# Reading a nanobody interface, mutant by mutant

The target is UDP-glucose 4-epimerase from Bacteroidota.

Target sequence: MNQIKITALAKDVVRQLQNRHGRLMFHISGGCCDGTQPQCYELGEFRLGEVDIKLGDVCDCAIYTTNDQLAFWKDTELTLDVSPGKGGGFSLEAPLGVRFIMKSSKCALNS

Starting nanobody, numbered sequentially along the chain: QVQLVESGGGSVQPGGSLRLSCVVSGYTSSITVMGWFRQVPGKGLEWVSGIRIKYGDTYYADSVKGRFTISQDNAKNTVYLQMNSLKPEDTAMYYCAADDYISEDLLGFEYWGKGTQVTVSS

A model of the two together, with the target as the first chain:
């Protein structure tokens, strides 16, 4: 399992969410460099299934992806960042007016 | 074991308002999320709004932001959907749903009500 890098801005958001919600986890189910948006949940809140594989850790939070996405992420450096605009679905950062994004060394243009 | 009963649907003119209610009964202590969904005949089910029960955080589809408000009254085990500035395209069967967990598929909720009809027409 790999440690995933994190920007200072994203780390502040993670710590804010940890203070409010306790232990967190992330899930990435699709997308590519331009559309990859990790979803953030309280630990135990997300229904993990057979297709879900642990990708690594960030800020002591496990990050999961699906088994078919693992090939896309291999041989890359990953950085968790945050950008303006509400996150989708039930992601915990959405009420803060921001969204998590995953940046990859494969897609340096997105950094 | 968990039962959801929607009410409050009806017919209104464009620009009107309706308030939907969803009463939850049975074993409710483990419910993490609830939401509203809608379906136009001949089309797929569409997520409209959701709420995390523990903290009351609310979530909206882009098509309804600013017009609809989801809220809860935990003492009554009830979730509401206040629908303002209604448009003809809001005409649909509206369903309440609940789940103990969140999944990647927003349409994958475990418990569903039978729905209440909302019709917006001149």

Every structure and binding outcome here is a computational prediction, and none comes from an assay.

## 1. D99L/E104V/F109Y

Q: In the binder's CDR3, D99 forms a salt bridge with target R47, E104 hydrogen-bonds to target S29 and touches F46, and F109 rests on target F90. Is predicted binding impaired by D99L/E104V/F109Y?

A: Yes, impaired, and the mutant cannot be placed reliably. Leucine cannot keep the salt bridge, a plausible cost, but the mutations are not separated. The starting design remains the parent, the best so far and the base for the next mutant.

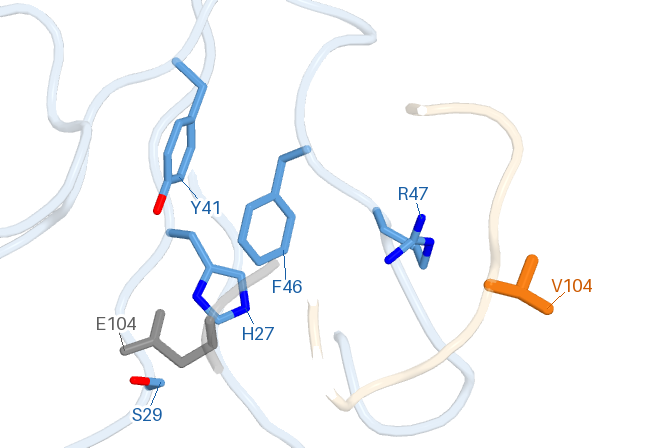
E104V near target S29 and F46, overlaid on the parent's pose, with the old side chain gray, the new one orange and target residues blue. Only one of the repeated predictions is pictured each time, with dashes for its possible hydrogen bonds; only those that persist from model to model count as bonds in the text.

## 2. I102Y/L107T

Q: Binder I102, in CDR3, nestles against target Y41, E45 and F90, and its backbone hydrogen-bonds to the backbone of E45 and R47. Binder L107 makes no lasting contact. Should I102Y/L107T be considered a predicted downgrade from the parent?

A: Yes, a steep downgrade, with no dependable pose. Position 102 is the more obvious suspect, though L107 could help shape the loop.

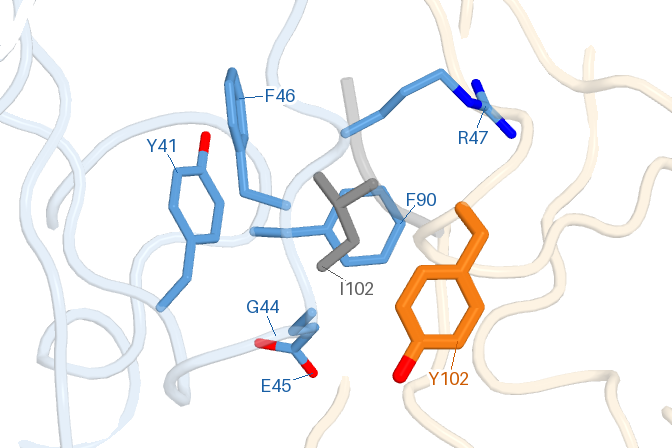
I102Y among target Y41, E45 and F90, overlaid on the parent's pose.

## 3. I102R

Q: The same binder isoleucine, lying against target Y41, E45 and F90, now changes alone. Is I102R a predicted gain or loss for binding?

A: Seemingly a heavy loss, and no clear pose emerges. Although target E45 offers an opposite charge, arginine probably pays too much to bury its own charge among aromatic rings.

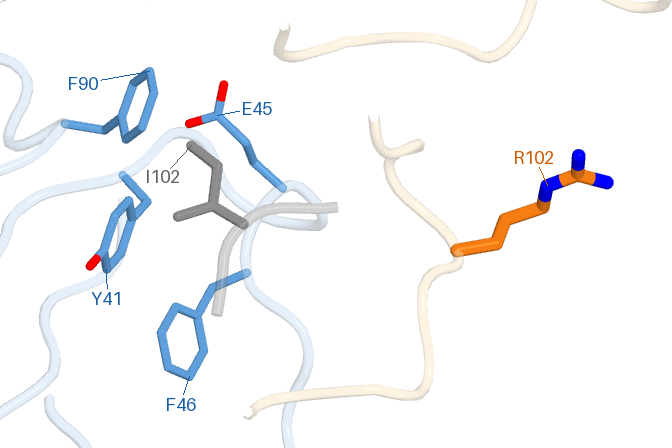
I102R beside target Y41, E45 and F90, overlaid on the parent's pose.

## 4. M34V/Y59M/I102H

Q: Binder M34, in CDR1, grazes target F90. Binder Y59, in CDR2, covers target G89, F90, A94 and P95, while I102 occupies its site by Y41. Is M34V/Y59M/I102H likely to strengthen modelled binding?

A: No, it probably weakens it greatly, and the placement is uncertain. Methionine lacks tyrosine's flat face and histidine is more polar than isoleucine, so either could be responsible.

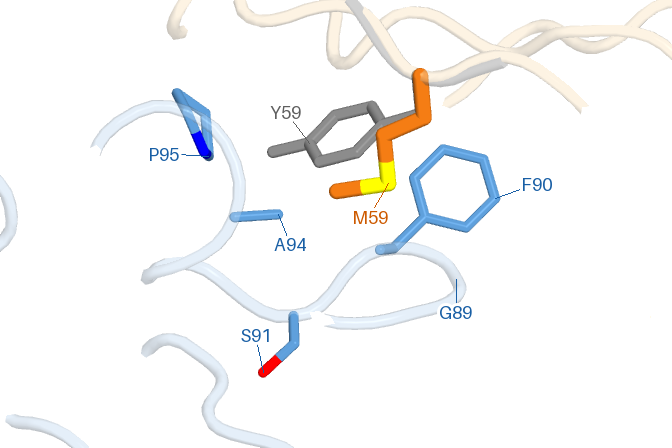
Y59M near target G89, F90, A94 and P95, overlaid on the parent's pose.

## 5. E104G/L106Y

Q: In CDR3, binder E104 meets target S29 and F46, and binder L106 leans on target F90. In which direction does E104G/L106Y push predicted binding?

A: Sharply downward, leaving no trustworthy pose. Glycine may loosen the loop, or tyrosine may crowd the space around F90. This pair cannot tell us which.

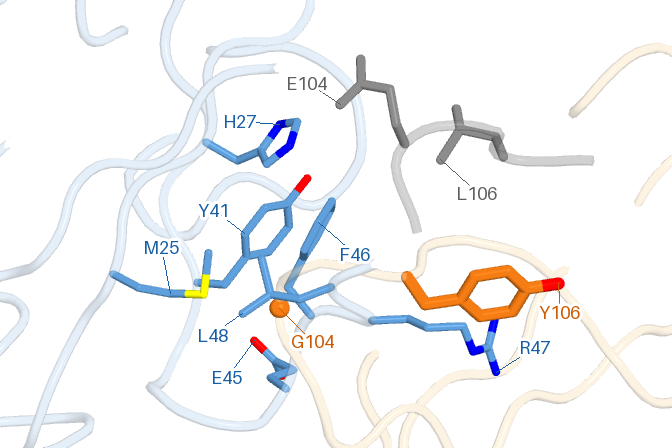
L106Y and E104G near target Y41, F46 and R47, overlaid on the parent's pose.

## 6. Y59H

Q: Binder Y59 spreads its ring over target G89, F90, A94 and P95. Is the effect of Y59H on predicted affinity positive, negative or null?

A: Strongly negative, and the binder finds no settled position. A ring alone is evidently not enough: the smaller, more polar histidine probably covers this largely nonpolar patch poorly.

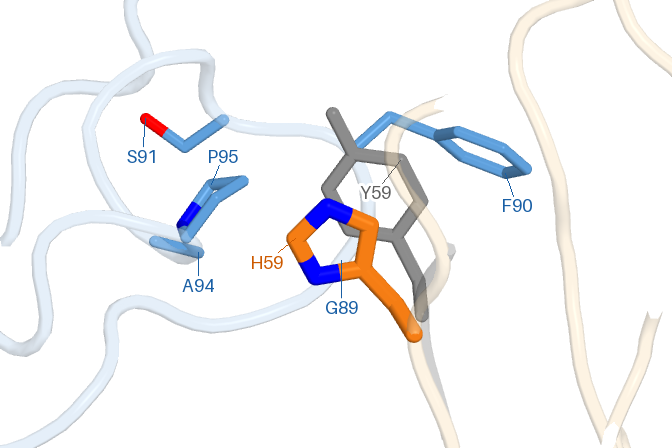
Y59H by target G89, F90, A94 and P95, overlaid on the parent's pose.

## 7. R52I

Q: Binder R52, in CDR2, makes a salt bridge with target E45, hydrogen-bonds to the backbone of F90, and lies along F90 and L92. Is predicted binding impaired by R52I?

A: Yes, severely, with no credible pose. Isoleucine offers a nonpolar surface but neither the charge nor the hydrogen-bond donors, which suggests that arginine's polar tip matters here.

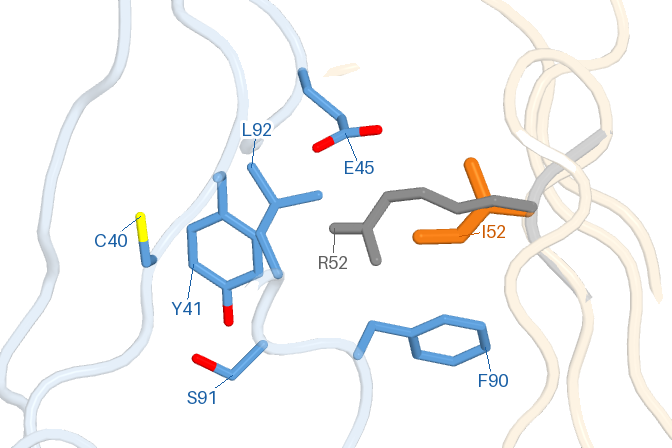
R52I near target E45, F90 and L92, overlaid on the parent's pose.

## 8. T32R/E104S

Q: Binder T32, in CDR1, only brushes target E45, and binder E104 engages target S29 and F46. Should T32R/E104S be considered a predicted downgrade?

A: No, an upgrade, and it becomes the parent. R32 lies against E45, while S104 keeps F46 and gives up S29, so that hydrogen bond is dispensable here. Both mutations make the binder more positive, which may suit the acidic E42 and E45 of the target, but neither earns the credit alone.

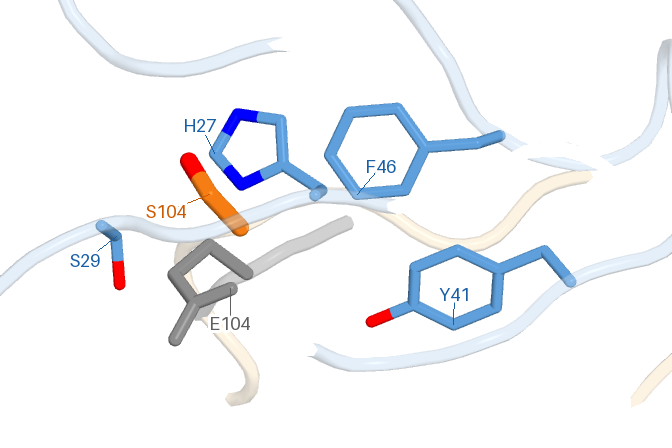
E104S beside target H27, S29, Y41 and F46.

## 9. I102Y

Q: In the new parent, binder I102 still touches target Y41, E45 and F90 and pairs with the target's backbone. Is I102Y by itself a predicted gain or loss?

A: Seemingly a large loss, without a reliable pose. In this parent, the loop may be unable to seat the larger ring while keeping its backbone hydrogen bonds.

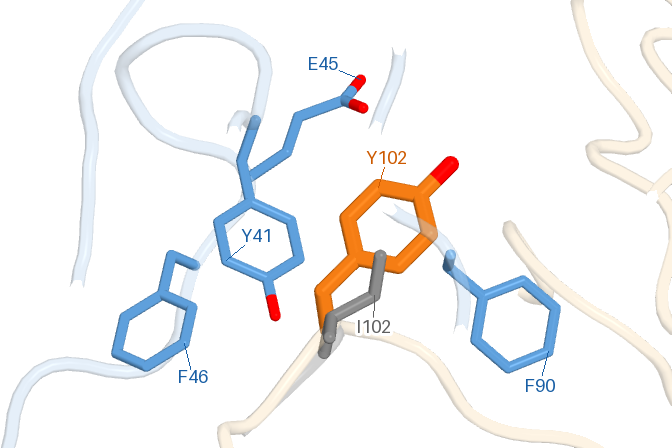
I102Y with target Y41, E45, F46 and F90.

## 10. Y55R/D57Q/I102R

Q: In CDR2, binder Y55 rests on target H21, and binder D57 forms a salt bridge with target R20 and touches P95. Binder I102 sits by target Y41 and F90. Is Y55R/D57Q/I102R likely to strengthen modelled binding?

A: No, it probably weakens it drastically, and the pose is unresolved. I102R was already damaging alone in the starting design, so we learn little about the CDR2 mutations.

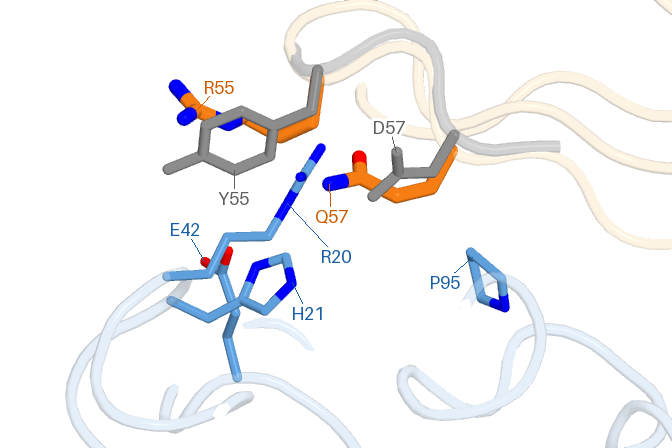
Y55R and D57Q near target R20, H21, E42 and P95, overlaid on the parent's pose.

## 11. R32K/S104Y/E110Q

Q: Binder R32 contacts target E45, binder S104 contacts target F46, and binder E110, in CDR3, has no regular partner. In which direction does R32K/S104Y/E110Q push predicted binding?

A: Downward. Y104 reaches target H27 and V51 as well as F46, but K32 leaves E45 and merely skims G44, and Q110 stays unengaged. Losing the E45 contact may outweigh the added surface. Touching more of the target does not guarantee a better design.

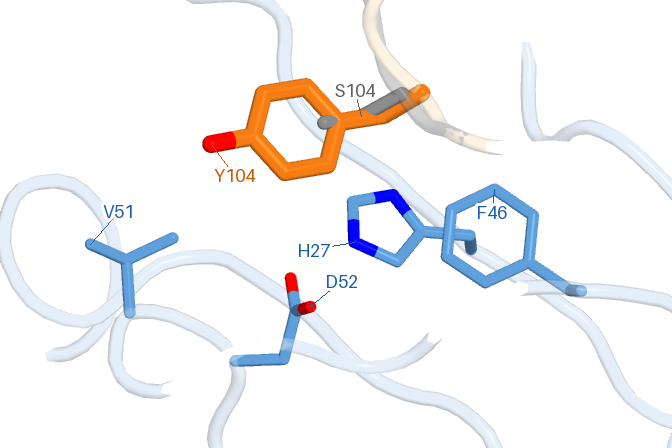
S104Y among target H27, F46, V51 and D52.

## 12. R32D/Y59N/L106M

Q: Binder R32 adjoins target E45, binder Y59 covers target G89, F90, A94 and P95, and binder L106 meets F90. Is the effect of R32D/Y59N/L106M on predicted affinity positive, negative or null?

A: Strongly negative, with no convincing placement. Aspartate would put like charges together at E45, and asparagine removes the ring at 59. Either could suffice, and methionine's part is unknown.

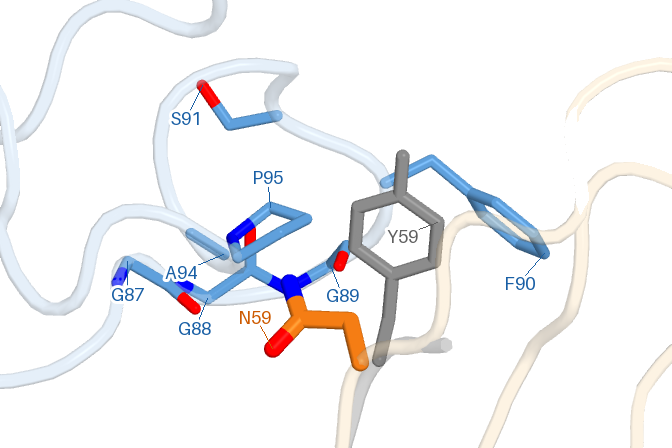
Y59N near target G89, F90, A94 and P95, overlaid on the parent's pose.

## 13. D57Y

Q: Binder D57 holds a salt bridge to target R20 and touches P95. Is predicted binding impaired by D57Y?

A: Not at all; it's enhanced, and this mutant is the new parent. Y57 hydrogen-bonds to target H21 and lies against H21 and P95. Neighbouring binder Y55 gains hydrogen bonds to target H21 and E42, and settles against E42. This closer fit apparently repays the lost salt bridge, which may have been worth little if exposed to water.

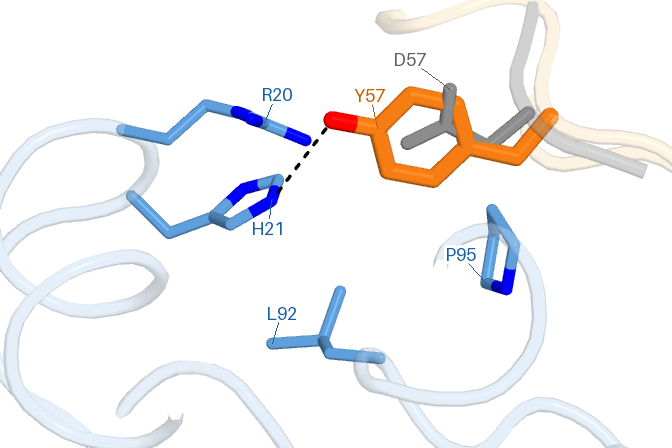
D57Y beside target R20, H21, L92 and P95.

## 14. R52N/Y59F/L106M

Q: Binder R52 bridges to target E45 and touches F90 and L92, and binder Y59 covers target G89, F90 and A94. Both hydrogen-bond to the F90 backbone, while binder L106 contacts G89 and F90. Should R52N/Y59F/L106M be considered a predicted downgrade?

A: Yes, a major one, and the pose is in doubt. Asparagine lacks arginine's reach and charge, and phenylalanine lacks tyrosine's hydroxyl. The earlier R52I result points toward position 52 without clearing the others.

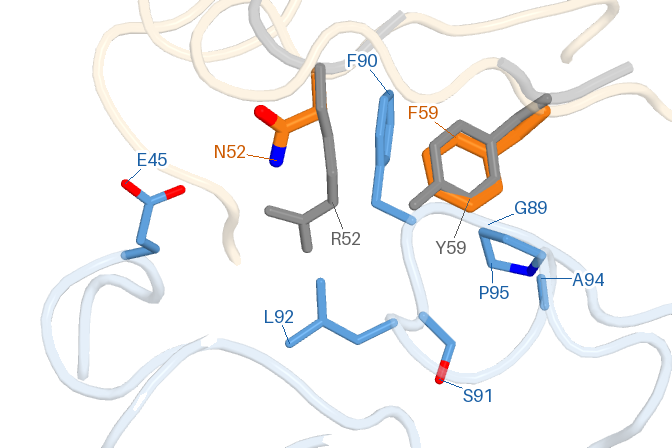
Y59F and R52N near target E45, G89, F90 and L92.

## 15. T58Q/I102Y/G108E

Q: Binder T58, in CDR2, makes a backbone hydrogen bond with target K86. In CDR3, binder I102 lies against target Y41, E45 and F90, and G108 just grazes target R47. Is T58Q/I102Y/G108E a predicted gain or loss?

A: Seemingly a gain, and all three mutations carry forward. Y102 keeps isoleucine's contacts and backbone pairing and adds target F46. Neither Q58 nor E108 holds on to the target, while binder framework residue W47 now meets F90.

Why does tyrosine fit now, after faring badly twice? D57Y, T58Q or G108E may have altered how the loops sit, but the contacts do not explain it.

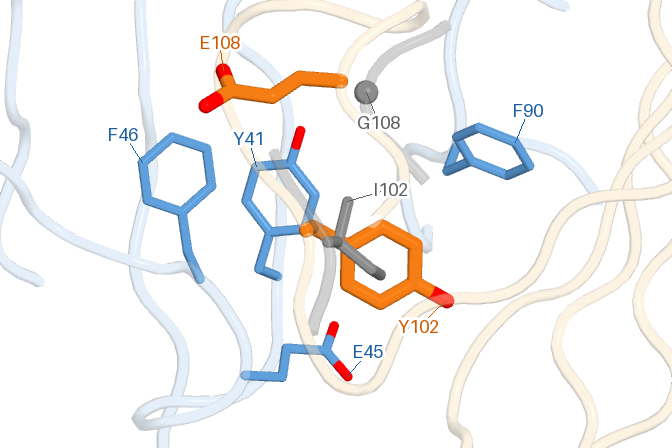
I102Y and G108E, shown with target Y41, E45, F46 and F90.

## 16. V33P

Q: Binder V33, in CDR1, sits against target F90. Is V33P likely to strengthen modelled binding?

A: Yes, likely, and it becomes the parent. P33 keeps the F90 contact, while binder W47 loses its own. No added contact explains the gain, though proline may stiffen CDR1 in a useful shape.

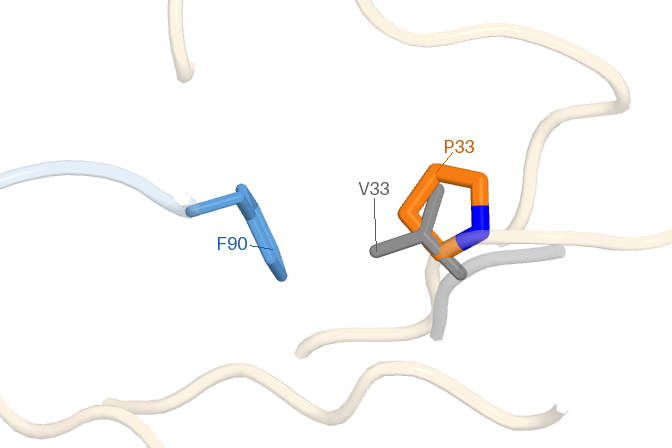
V33P against target F90.

## 17. Y102I

Q: Binder Y102 touches target Y41, E45, F46 and F90, with backbone hydrogen bonds to E45 and R47. In which direction does restoring isoleucine, Y102I, push predicted binding?

A: Steeply downward, so the parent stands. I102 keeps the backbone pairing and the other contacts but loses F46, which binder S104 picks up. This isolates the value of tyrosine in this parent, probably as a fuller fit among the target's aromatic rings.

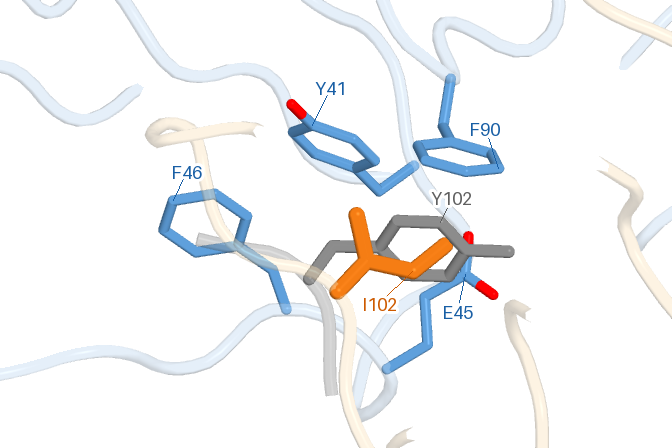
Y102I beside target Y41, E45, F46 and F90.

## The resulting design

Mutant 16 is the best overall, carrying T32R/V33P/D57Y/T58Q/I102Y/E104S/G108E. It is predicted to bind far better than the starting design, and its interface is modelled with confidence.

Final sequence: QVQLVESGGGSVQPGGSLRLSCVVSGYTSSIRPMGWFRQVPGKGLEWVSGIRIKYGYQYYADSVKGRFTISQDNAKNTVYLQMNSLKPEDTAMYYCAADDYYSSDLLEFEYWGKGTQVTVSS

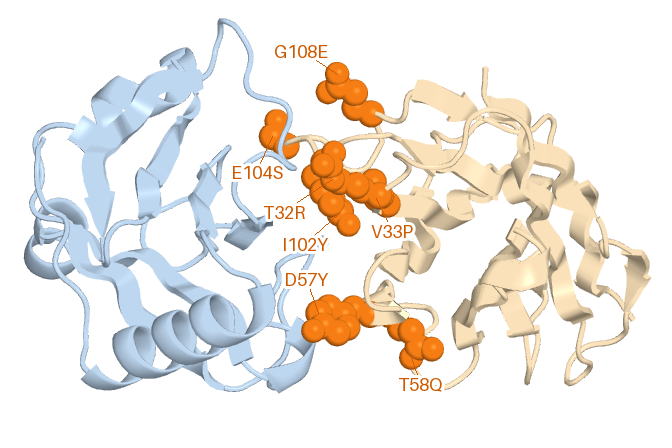
The whole final complex, with the target pale blue, the binder pale orange and side chains that differ from the start as orange spheres.

## What this target wants

The predictions favor surrounding target F90 with nonpolar and aromatic side chains, supplied by binder P33, Y59, Y102, L106 and F109. They favor tyrosine at 59, which ends up hydrogen-bonding to the backbone of target F90 and S91, and tyrosines at 55 and 57 around target H21.

The favored design also matches charges: binder R52 pairs with target E45, K54 with E42, and D99 with R47, while binder R32 lies against E45 and Y101 against E45 and R47. Of these positions, only 52 is tested alone. The initial bonds to target R20 and S29 appear expendable, and a small serine serves at binder 104.

Binder position 102 needs to pair its backbone with target E45 and R47 and fill the space by Y41, F46 and F90. The predictions favor isoleucine there in the early parents and tyrosine in the final one, so a rejected mutation can deserve another try once the design changes. They argue against arginine at 102, histidine at 59 and isoleucine at 52 and, less directly, against an acidic side chain facing target E45.